# Nanobody variants against ribosomal protein bL21

The target is the bacterial large ribosomal subunit protein bL21: MYAVIGLNGHQYIVTEGDSITVDSLDVEEGKKLEIKEVLSIFDEKGESVTVGAPYLTKASVVCDVVAHQKGDKIRITKFKRKNRYERTIGFRPQQTVLHIKKINA

The starting nanobody, numbered sequentially along its chain, is: QVKLQESGGGLVQPGGSLRLSCASSVPNFFTYVMGWYRQAPGKQRELVAGISVLGDTKYADSVKGRFTISRDDAKNTVFLQMNSLTTEDTAVYYCNAYQIVDGRRVDYWGQGTQVTVSS

Predicted starting complex, target first:
Amino acid sequence: MYAVIGLNGHQYIVTEGDSITVDSLDVEEGKKLEIKEVLSIFDEKGESVTVGAPYLTKASVVCDVVAHQKGDKIRITKFKRKNRYERTIGFRPQQTVLHIKKINA
Amino acid sequence: QVKLQESGGGLVQPGGSLRLSCASSVPNFFTYVMGWYRQAPGKQRELVAGISVLGDTKYADSVKGRFTISRDDAKNTVFLQMNSLTTEDTAVYYCNAYQIVDGRRVDYWGQGTQVTVSS
Repeated sequence: MYAVIGLNGHQYIVTEGDSITVDSLDVEEGKKLEIKEVLSIFDEKGESVTVGAPYLTKASVVCDVVAHQKGDKIRITKFKRKNRYERTIGFRPQQTVLHIKKINA
Repeated sequence: QVKLQESGGGLVQPGGSLRLSCASSVPNFFTYVMGWYRQAPGKQRELVAGISVLGDTKYADSVKGRFTISRDDAKNTVFLQMNSLTTEDTAVYYCNAYQIVDGRRVDYWGQGTQVTVSS
């Protein structure tokens, strides 16, 4: 069983047991987070699909907060149209790792 | 640069046991979902066993009660204990690590270790 969830302005397709890395959340490591922004639920074959309008009000996804971390350094190369040079900018996004514990349909 | 290295495969008689190990150099190993897959000649690769970051396990129906997956986060290692082996278990066994980053699944795979169950 898969769910499409909304979190921090992004959407994720998840199943129970997944580890997802998202933009940082203000929730302590070891705590649970219940995500109620569930846009759809479907099975592995796609034969049973339930779509919210916009959310499935009886559905939720329970997550465990596993860790907070900085992600890999993202190198952003900029090109100006009239100038053939590379400019690399380093950035390390703040991230939270979630464990998908349960999908309540 | 990231490497998964399987070991412990080999030739074993039906009814025998093997223990596979997978050593990992993925950074922050404890944040990866780990798994064992297998591929027999002429067949597609299939999930054998998976273990979540919090130790929840899942198994293919064909191996339930015979195989046990475990992980040691301190040693960056995942194991597969395979008991009561049959010729149907003959395959190349692959270690897998994955997480979902920015909505995309990122996988790492080992090179595989051959398991042959034969008289």

All structures and binding changes here are computed predictions, and none has been measured.

## 1. T31A/I100W

Q: Does T31A/I100W weaken or strengthen the binder's grip on the target?

A: It is predicted to weaken it. In CDR1, binder A31 keeps threonine's backbone hydrogen bond to target S19 and its contact with target V97. In CDR3, binder W100 keeps the backbone pairing with target S19 and T21 and still meets I20, but trades D18 for Y12. Binder D102 gains a backbone bond to target T21 while approaching the like-charged D23. Tryptophan's bulk or that repulsion may be costly, though neither mutation is isolated.

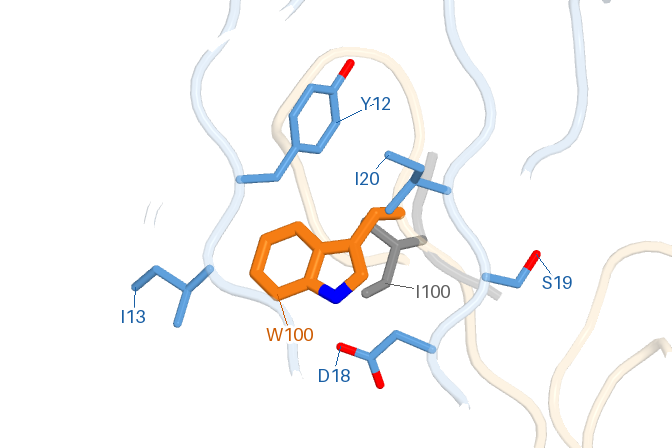
Binder I100W is shown with the old side chain in gray, the new one in orange, and target Y12, D18, S19 and I20 in blue. In every panel, a dashed line is a polar contact in that particular model; the text counts only contacts that most of the models share.

## 2. Y98F/G103L

Q: Is the Y98F/G103L variant a better binder than the current lead?

A: No, it is predicted to be far poorer, with no reliable placement on the target. Phenylalanine lacks the hydroxyl that lets binder Y98, in CDR3, hydrogen-bond to target D18. Leucine adds bulk and restricts the backbone where binder G103 only grazes target Y12. Either change could be responsible.

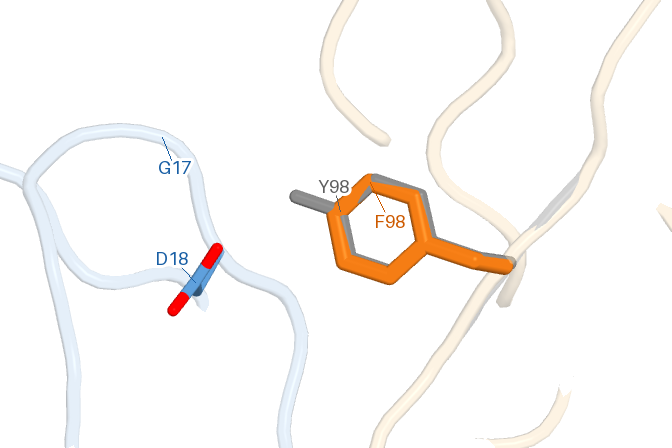
Binder Y98F is shown near target G17 and D18.

## 3. V53F/I100L

Q: Would V53F/I100L strengthen how the binder grips the target?

A: No, the modelled grip is much weaker, and the binding position becomes uncertain. In the lead, binder V53 in CDR2 rests against target H99, and binder I100 against target D18 and I20. A phenyl ring may crowd the first site, while leucine gives up the beta-branching that suits strand pairing at the second.

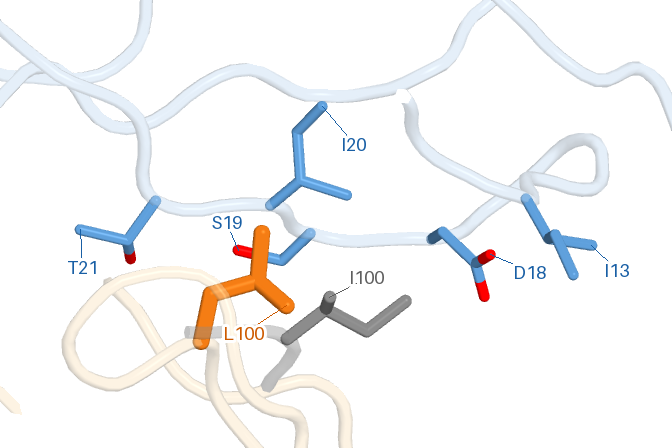
Binder I100L is laid onto the earlier design's pose, beside target D18, S19, I20 and T21.

## 4. S52L/I100T

Q: Does S52L/I100T improve binding, or is it a liability?

A: It is a major predicted liability, leaving no trustworthy complex. Binder S52 in CDR2 lies against target G17 and hydrogen-bonds to target H99, which the larger leucine side chain cannot do. Threonine at binder position 100 stays beta-branched but offers target I20 less nonpolar surface. Their separate effects are unknown.

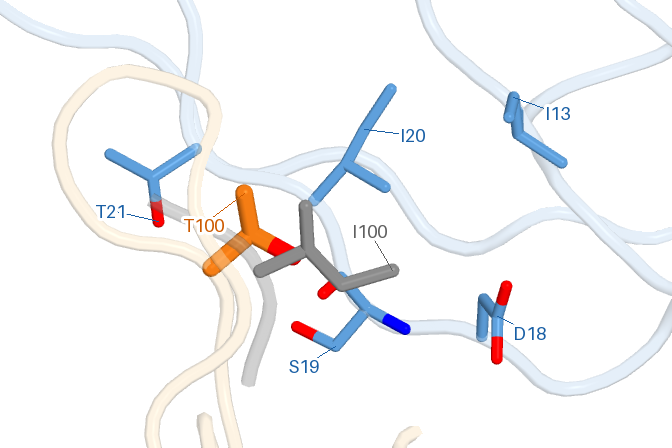
Binder I100T is overlaid on the earlier design's pose, near target D18, S19, I20 and T21.

## 5. T31D/Y98V

Q: With T31D/Y98V, is binding tightened or loosened?

A: Greatly loosened, by the look of the prediction, which settles on no dependable arrangement. Aspartate would put a charge where binder T31 touches the nonpolar target V97. Valine cannot replace the hydrogen bond from binder Y98 to target D18. Both are plausible causes.

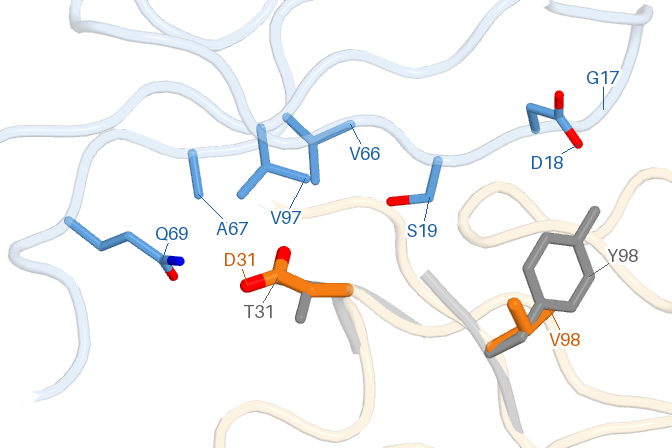
Binder T31D/Y98V is placed on the earlier design's pose, with target D18, S19 and V97 among the residues drawn.

## 6. T31L/S52N

Q: Following T31L/S52N, how does the binder compare with the current lead?

A: It is expected to bind far worse, and cannot be docked with confidence. Leucine needs more room where binder T31 meets target S19 and V97. Asparagine remains polar but is larger than binder S52, which sits by target G17 and H99. Crowding at either site is possible.

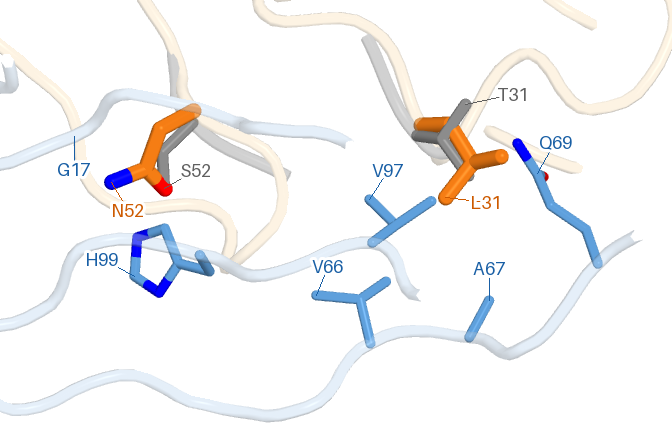
Binder T31L/S52N is superimposed on the earlier design's pose, near target G17, V97 and H99.

## 7. L54I

Q: Does L54I weaken or strengthen the grip on the target?

A: It strengthens the predicted grip, and this variant becomes the current lead. Binder I54 in CDR2 touches target D64 and H99 just as leucine does, while binder S52 loses its hydrogen bond to target H99. The contacts do not explain the gain, though isoleucine's branching may suit the loop's shape.

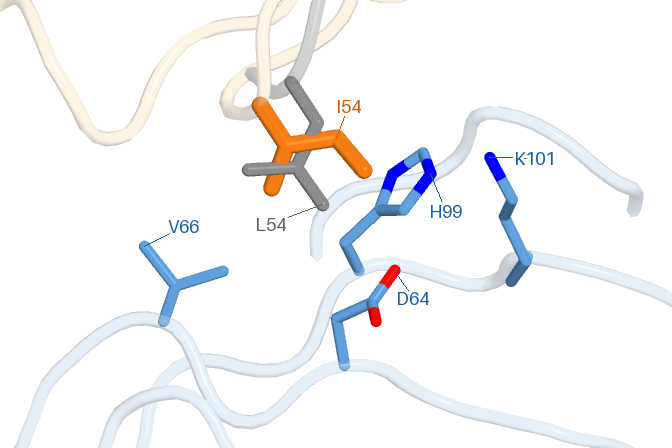
Binder L54I is shown with target D64, V66, H99 and K101.

## 8. V33F

Q: Is the V33F variant a better binder than the current lead?

A: No, it is computed to be much poorer, with no convincing binding mode. In the lead, binder V33 in CDR1 only brushes target G17, D18 and S19. Such light contact need not mean spare room: a rigid ring here probably holds the binder away from the target strand.

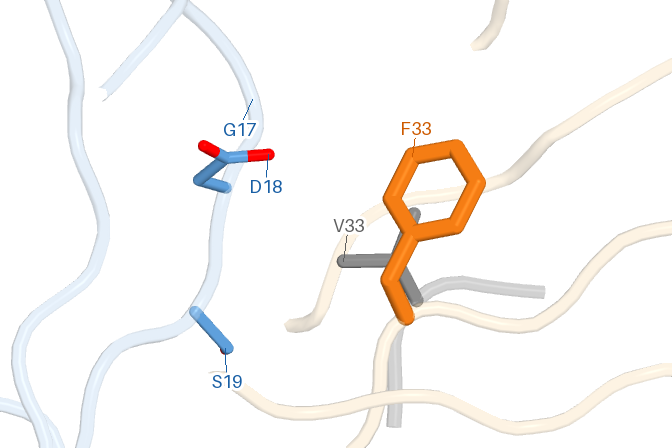
Binder V33F is shown beside target G17, D18 and S19.

## 9. T31A

Q: Would T31A alone strengthen the binder's grip?

A: Yes, it strengthens predicted binding and joins L54I in the current lead. Binder A31 retains the backbone hydrogen bond to target S19 and the contact with target V97, although binder V53 loses touch with target V66. A methyl group may fit this spot more easily than threonine does. In hindsight, I100W is the likelier burden in variant 1.

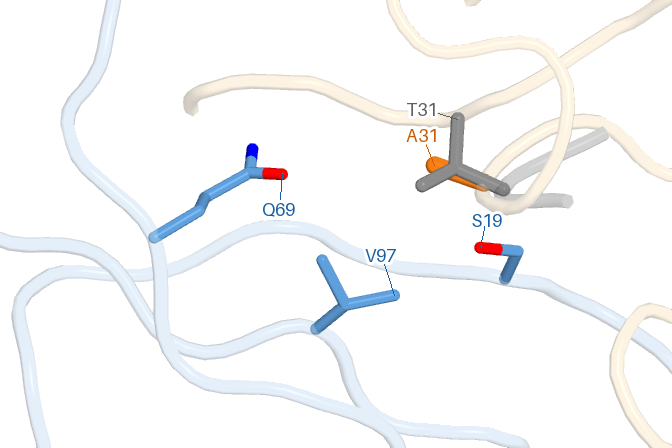
Binder T31A is shown with target S19, Q69 and V97.

## 10. F30M/I100T

Q: Does F30M/I100T improve binding, or is it a liability?

A: It improves modelled binding, and both mutations are carried forward. In CDR1, binder F30 leans on target A67, whereas M30 only skims V66, A67 and Q69. Binder T100 preserves the backbone pairing and the contact with target I20, and exchanges target D18 for Y12.

Nearby, binder N28 gains a hydrogen bond to target Q69, binder Y98 settles against target D18, and binder D102 forms a backbone hydrogen bond to target H10. The loops may seat better, but neither mutation can take sole credit. Since threonine is accommodated here, S52L becomes the main suspect in variant 4.

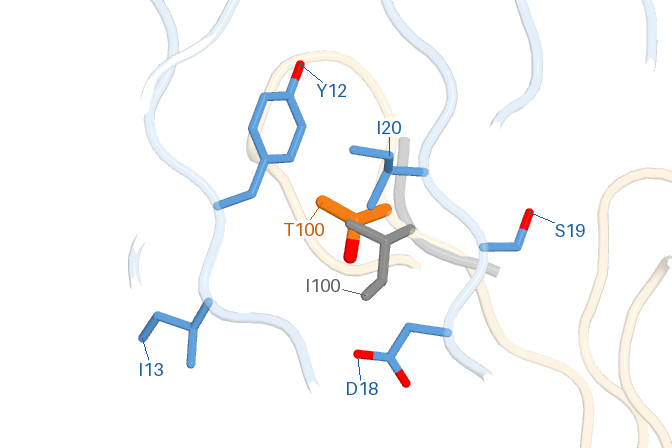
Binder I100T is shown with target Y12, D18, S19 and I20.

## 11. A31G

Q: With A31G, is binding tightened or loosened?

A: Seemingly neither in the prediction, so the lead keeps alanine. Binder G31 loses contact with target V97 but holds the bond to target S19, which needs no side chain. Binder M30 moves against target A67, and binder N28 touches target Q69 without hydrogen-bonding. The backbone bond appears to matter more here than the methyl group.

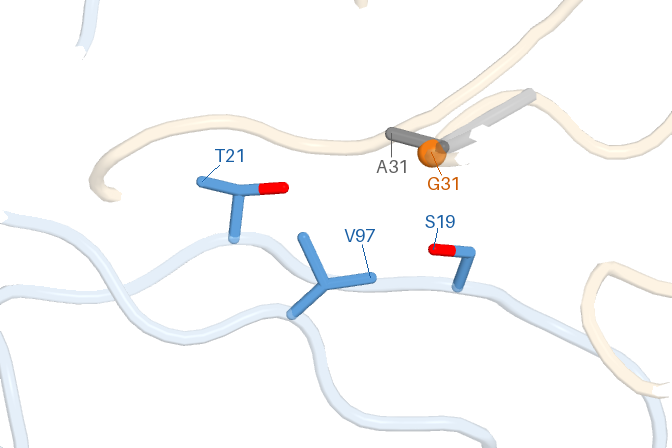
Binder A31G is shown near target S19, T21 and V97.

## 12. Y98E

Q: Following Y98E, how does the binder compare with the current lead?

A: It is predicted to bind far worse. Binder Y98 both hydrogen-bonds to target D18 and lies against it, while E98 makes no lasting target contact. Binder D102 also loses its bond to target H10. Glutamate probably suffers twice, removing a hydrogen-bond donor and bringing negative charge toward an aspartate.

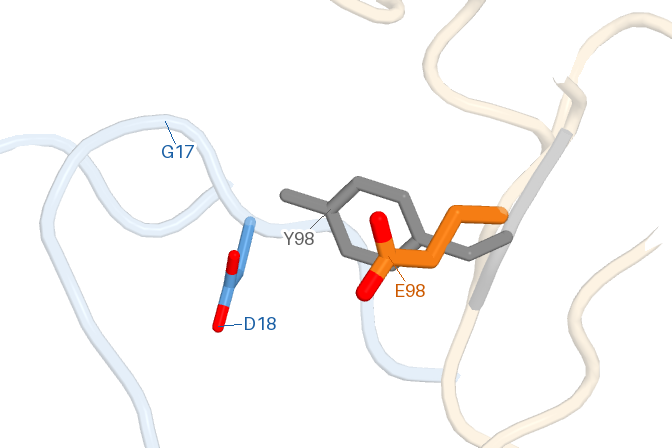
Binder Y98E is shown with target G17 and D18.

## 13. V33L/Y98N

Q: Does V33L/Y98N weaken or strengthen the grip on the target?

A: It sharply weakens the computed grip. Binder V33 nestles against target D18 and S19, but L33 merely grazes G17 and D18. Binder N98 has no persistent target contact, probably because it lacks tyrosine's reach to D18. Both changes echo earlier losses at these positions, though their shares cannot be separated.

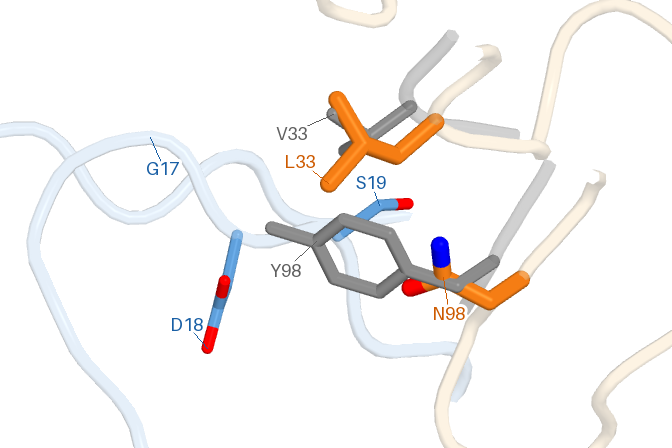
Binder V33L/Y98N is shown beside target G17, D18 and S19.

## 14. S52N

Q: Is the S52N variant a better binder than the current lead?

A: No, they are predicted to be on par, and serine stays. Binder S52 only lightly touches target G17 and H99, whereas N52 rests against H99. Binder D56 loses its salt bridge to target K101, and binder N28 its hydrogen bond to target Q69, so gains and losses may cancel. This tolerance points toward T31L as the problem in variant 6.

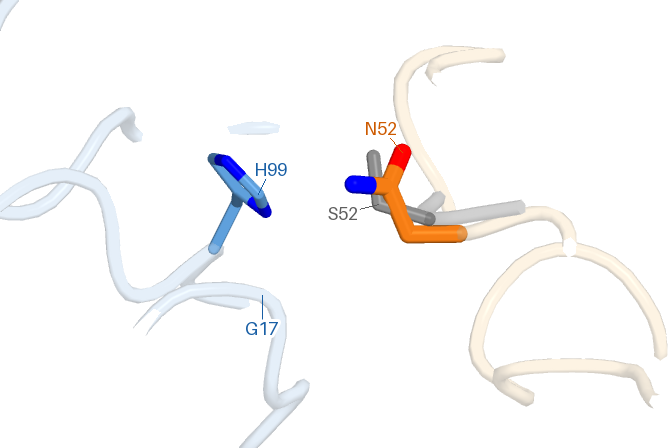
Binder S52N is shown with target G17 and H99.

## 15. D56W/T100F

Q: Would D56W/T100F strengthen how the binder grips the target?

A: No, it weakens the modelled grip. In CDR2, binder W56 replaces the salt bridge to target K101 with surface contact against H99 and K101. Binder F100 keeps the backbone pairing and adds target D18 to Y12 and I20. However, binder V33 loses contact with target S19, and binder V101 with target T21. The rings may displace their neighbours, or the lost charge pair may count.

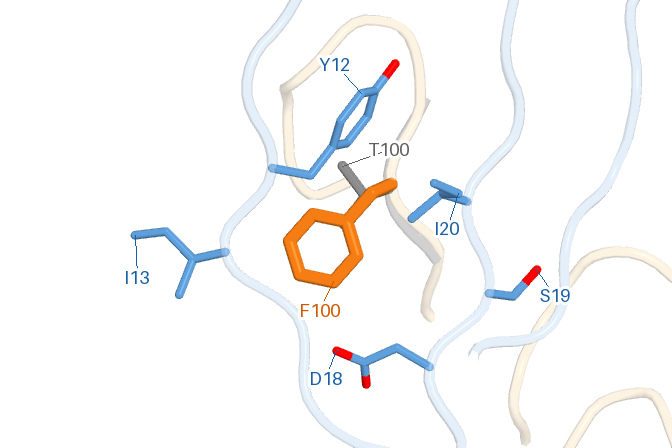
Binder T100F is shown with target Y12, D18, S19 and I20.

## 16. T100A/G103N

Q: Does T100A/G103N improve binding, or is it a liability?

A: It is a large liability in the prediction. Binder A100 still pairs with the target backbone and touches target I20, but no longer reaches Y12. Binder G103 skims target H10, Q11 and Y12, while N103 skims only Q11, and binder D102 loses its bond to target H10. Alanine may be too small, or the loop may need glycine's flexibility.

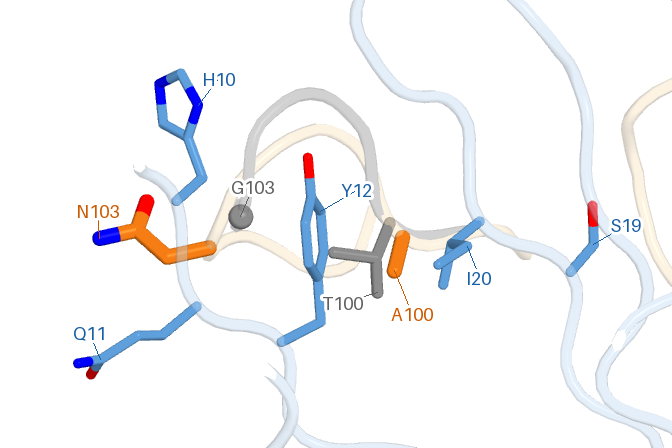
Binder T100A/G103N is shown with target H10, Q11, Y12, S19 and I20.

## 17. I54D

Q: With I54D, is binding tightened or loosened?

A: Much loosened, as modelled, with no well-defined position on the target. Binder I54 lays a nonpolar side chain against target H99. Aspartate would shrink that surface and add negative charge near target D64, which likely explains why it fares so differently from leucine and isoleucine.

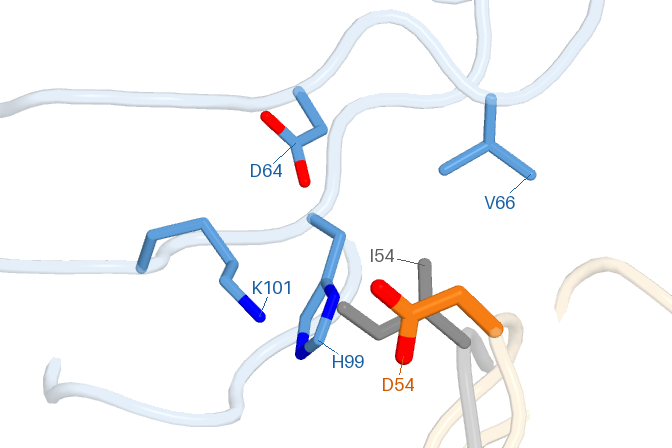
Binder I54D is shown near target D64, V66, H99 and K101.

## 18. A31I

Q: Following A31I, how does the binder compare with the current lead?

A: It is expected to bind worse. Binder I31 keeps alanine's contacts with target S19 and V97, but others fall away: binder V53 with target S19, binder Y98's close fit against target D18, and binder T100 with target Y12. The larger side chain probably props the interface open, consistent with the predicted preference for alanine over threonine.

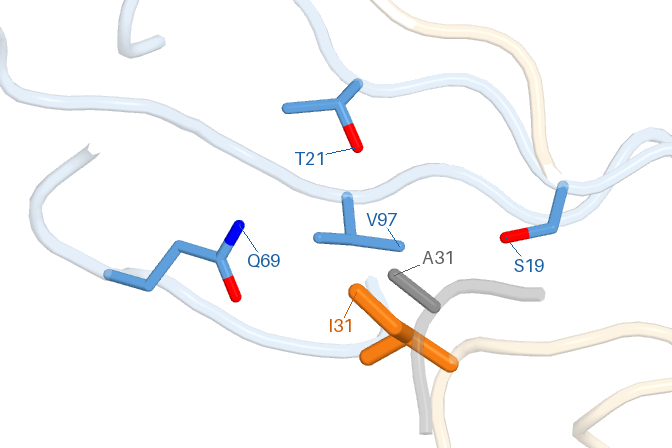
Binder A31I is shown with target S19, T21, Q69 and V97.

## The resulting design

Variant 10 is the best overall, carrying F30M/T31A/L54I/I100T. Its interface is confidently modelled, and it is predicted to bind far better than the starting nanobody.

Its sequence is: QVKLQESGGGLVQPGGSLRLSCASSVPNFMAYVMGWYRQAPGKQRELVAGISVIGDTKYADSVKGRFTISRDDAKNTVFLQMNSLTTEDTAVYYCNAYQTVDGRRVDYWGQGTQVTVSS

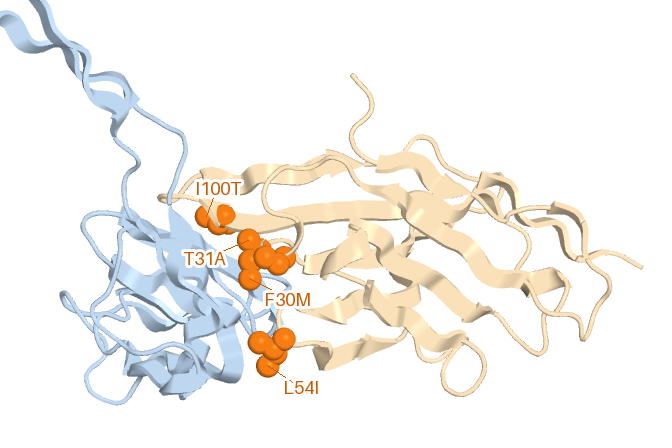
The whole final complex is shown with the target in pale blue, the binder in pale orange, and side chains that differ from the start as orange spheres.

## What the predictions favor against bL21

The modelled interface centres on the target strand from D18 to T21. Binder positions 31, 100 and 102 form backbone hydrogen bonds to it, and binder Y98 and Q99 bond to target D18 and T21 respectively. The predictions favor tyrosine at 98: every variant replacing it fares far worse, although only glutamate is tested alone.

Beside that strand, compact side chains do best: alanine or glycine at binder position 31, and valine at 33. At binder position 100, mid-sized, beta-branched threonine or isoleucine fits against target I20, with threonine's advantage seen only alongside M30.

Around target H99, the predictions favor nonpolar isoleucine at binder position 54 and accept serine or asparagine at 52. Binder V53, G103 and D56, the last paired with target K101, are sensible to retain, though none is changed in isolation.

The predictions argue against bulk at binder positions 31 and 33, and against negative charge at 54 and 98, near target D64 and D18. Less certainly, they also disfavor aromatic rings or alanine at binder position 100.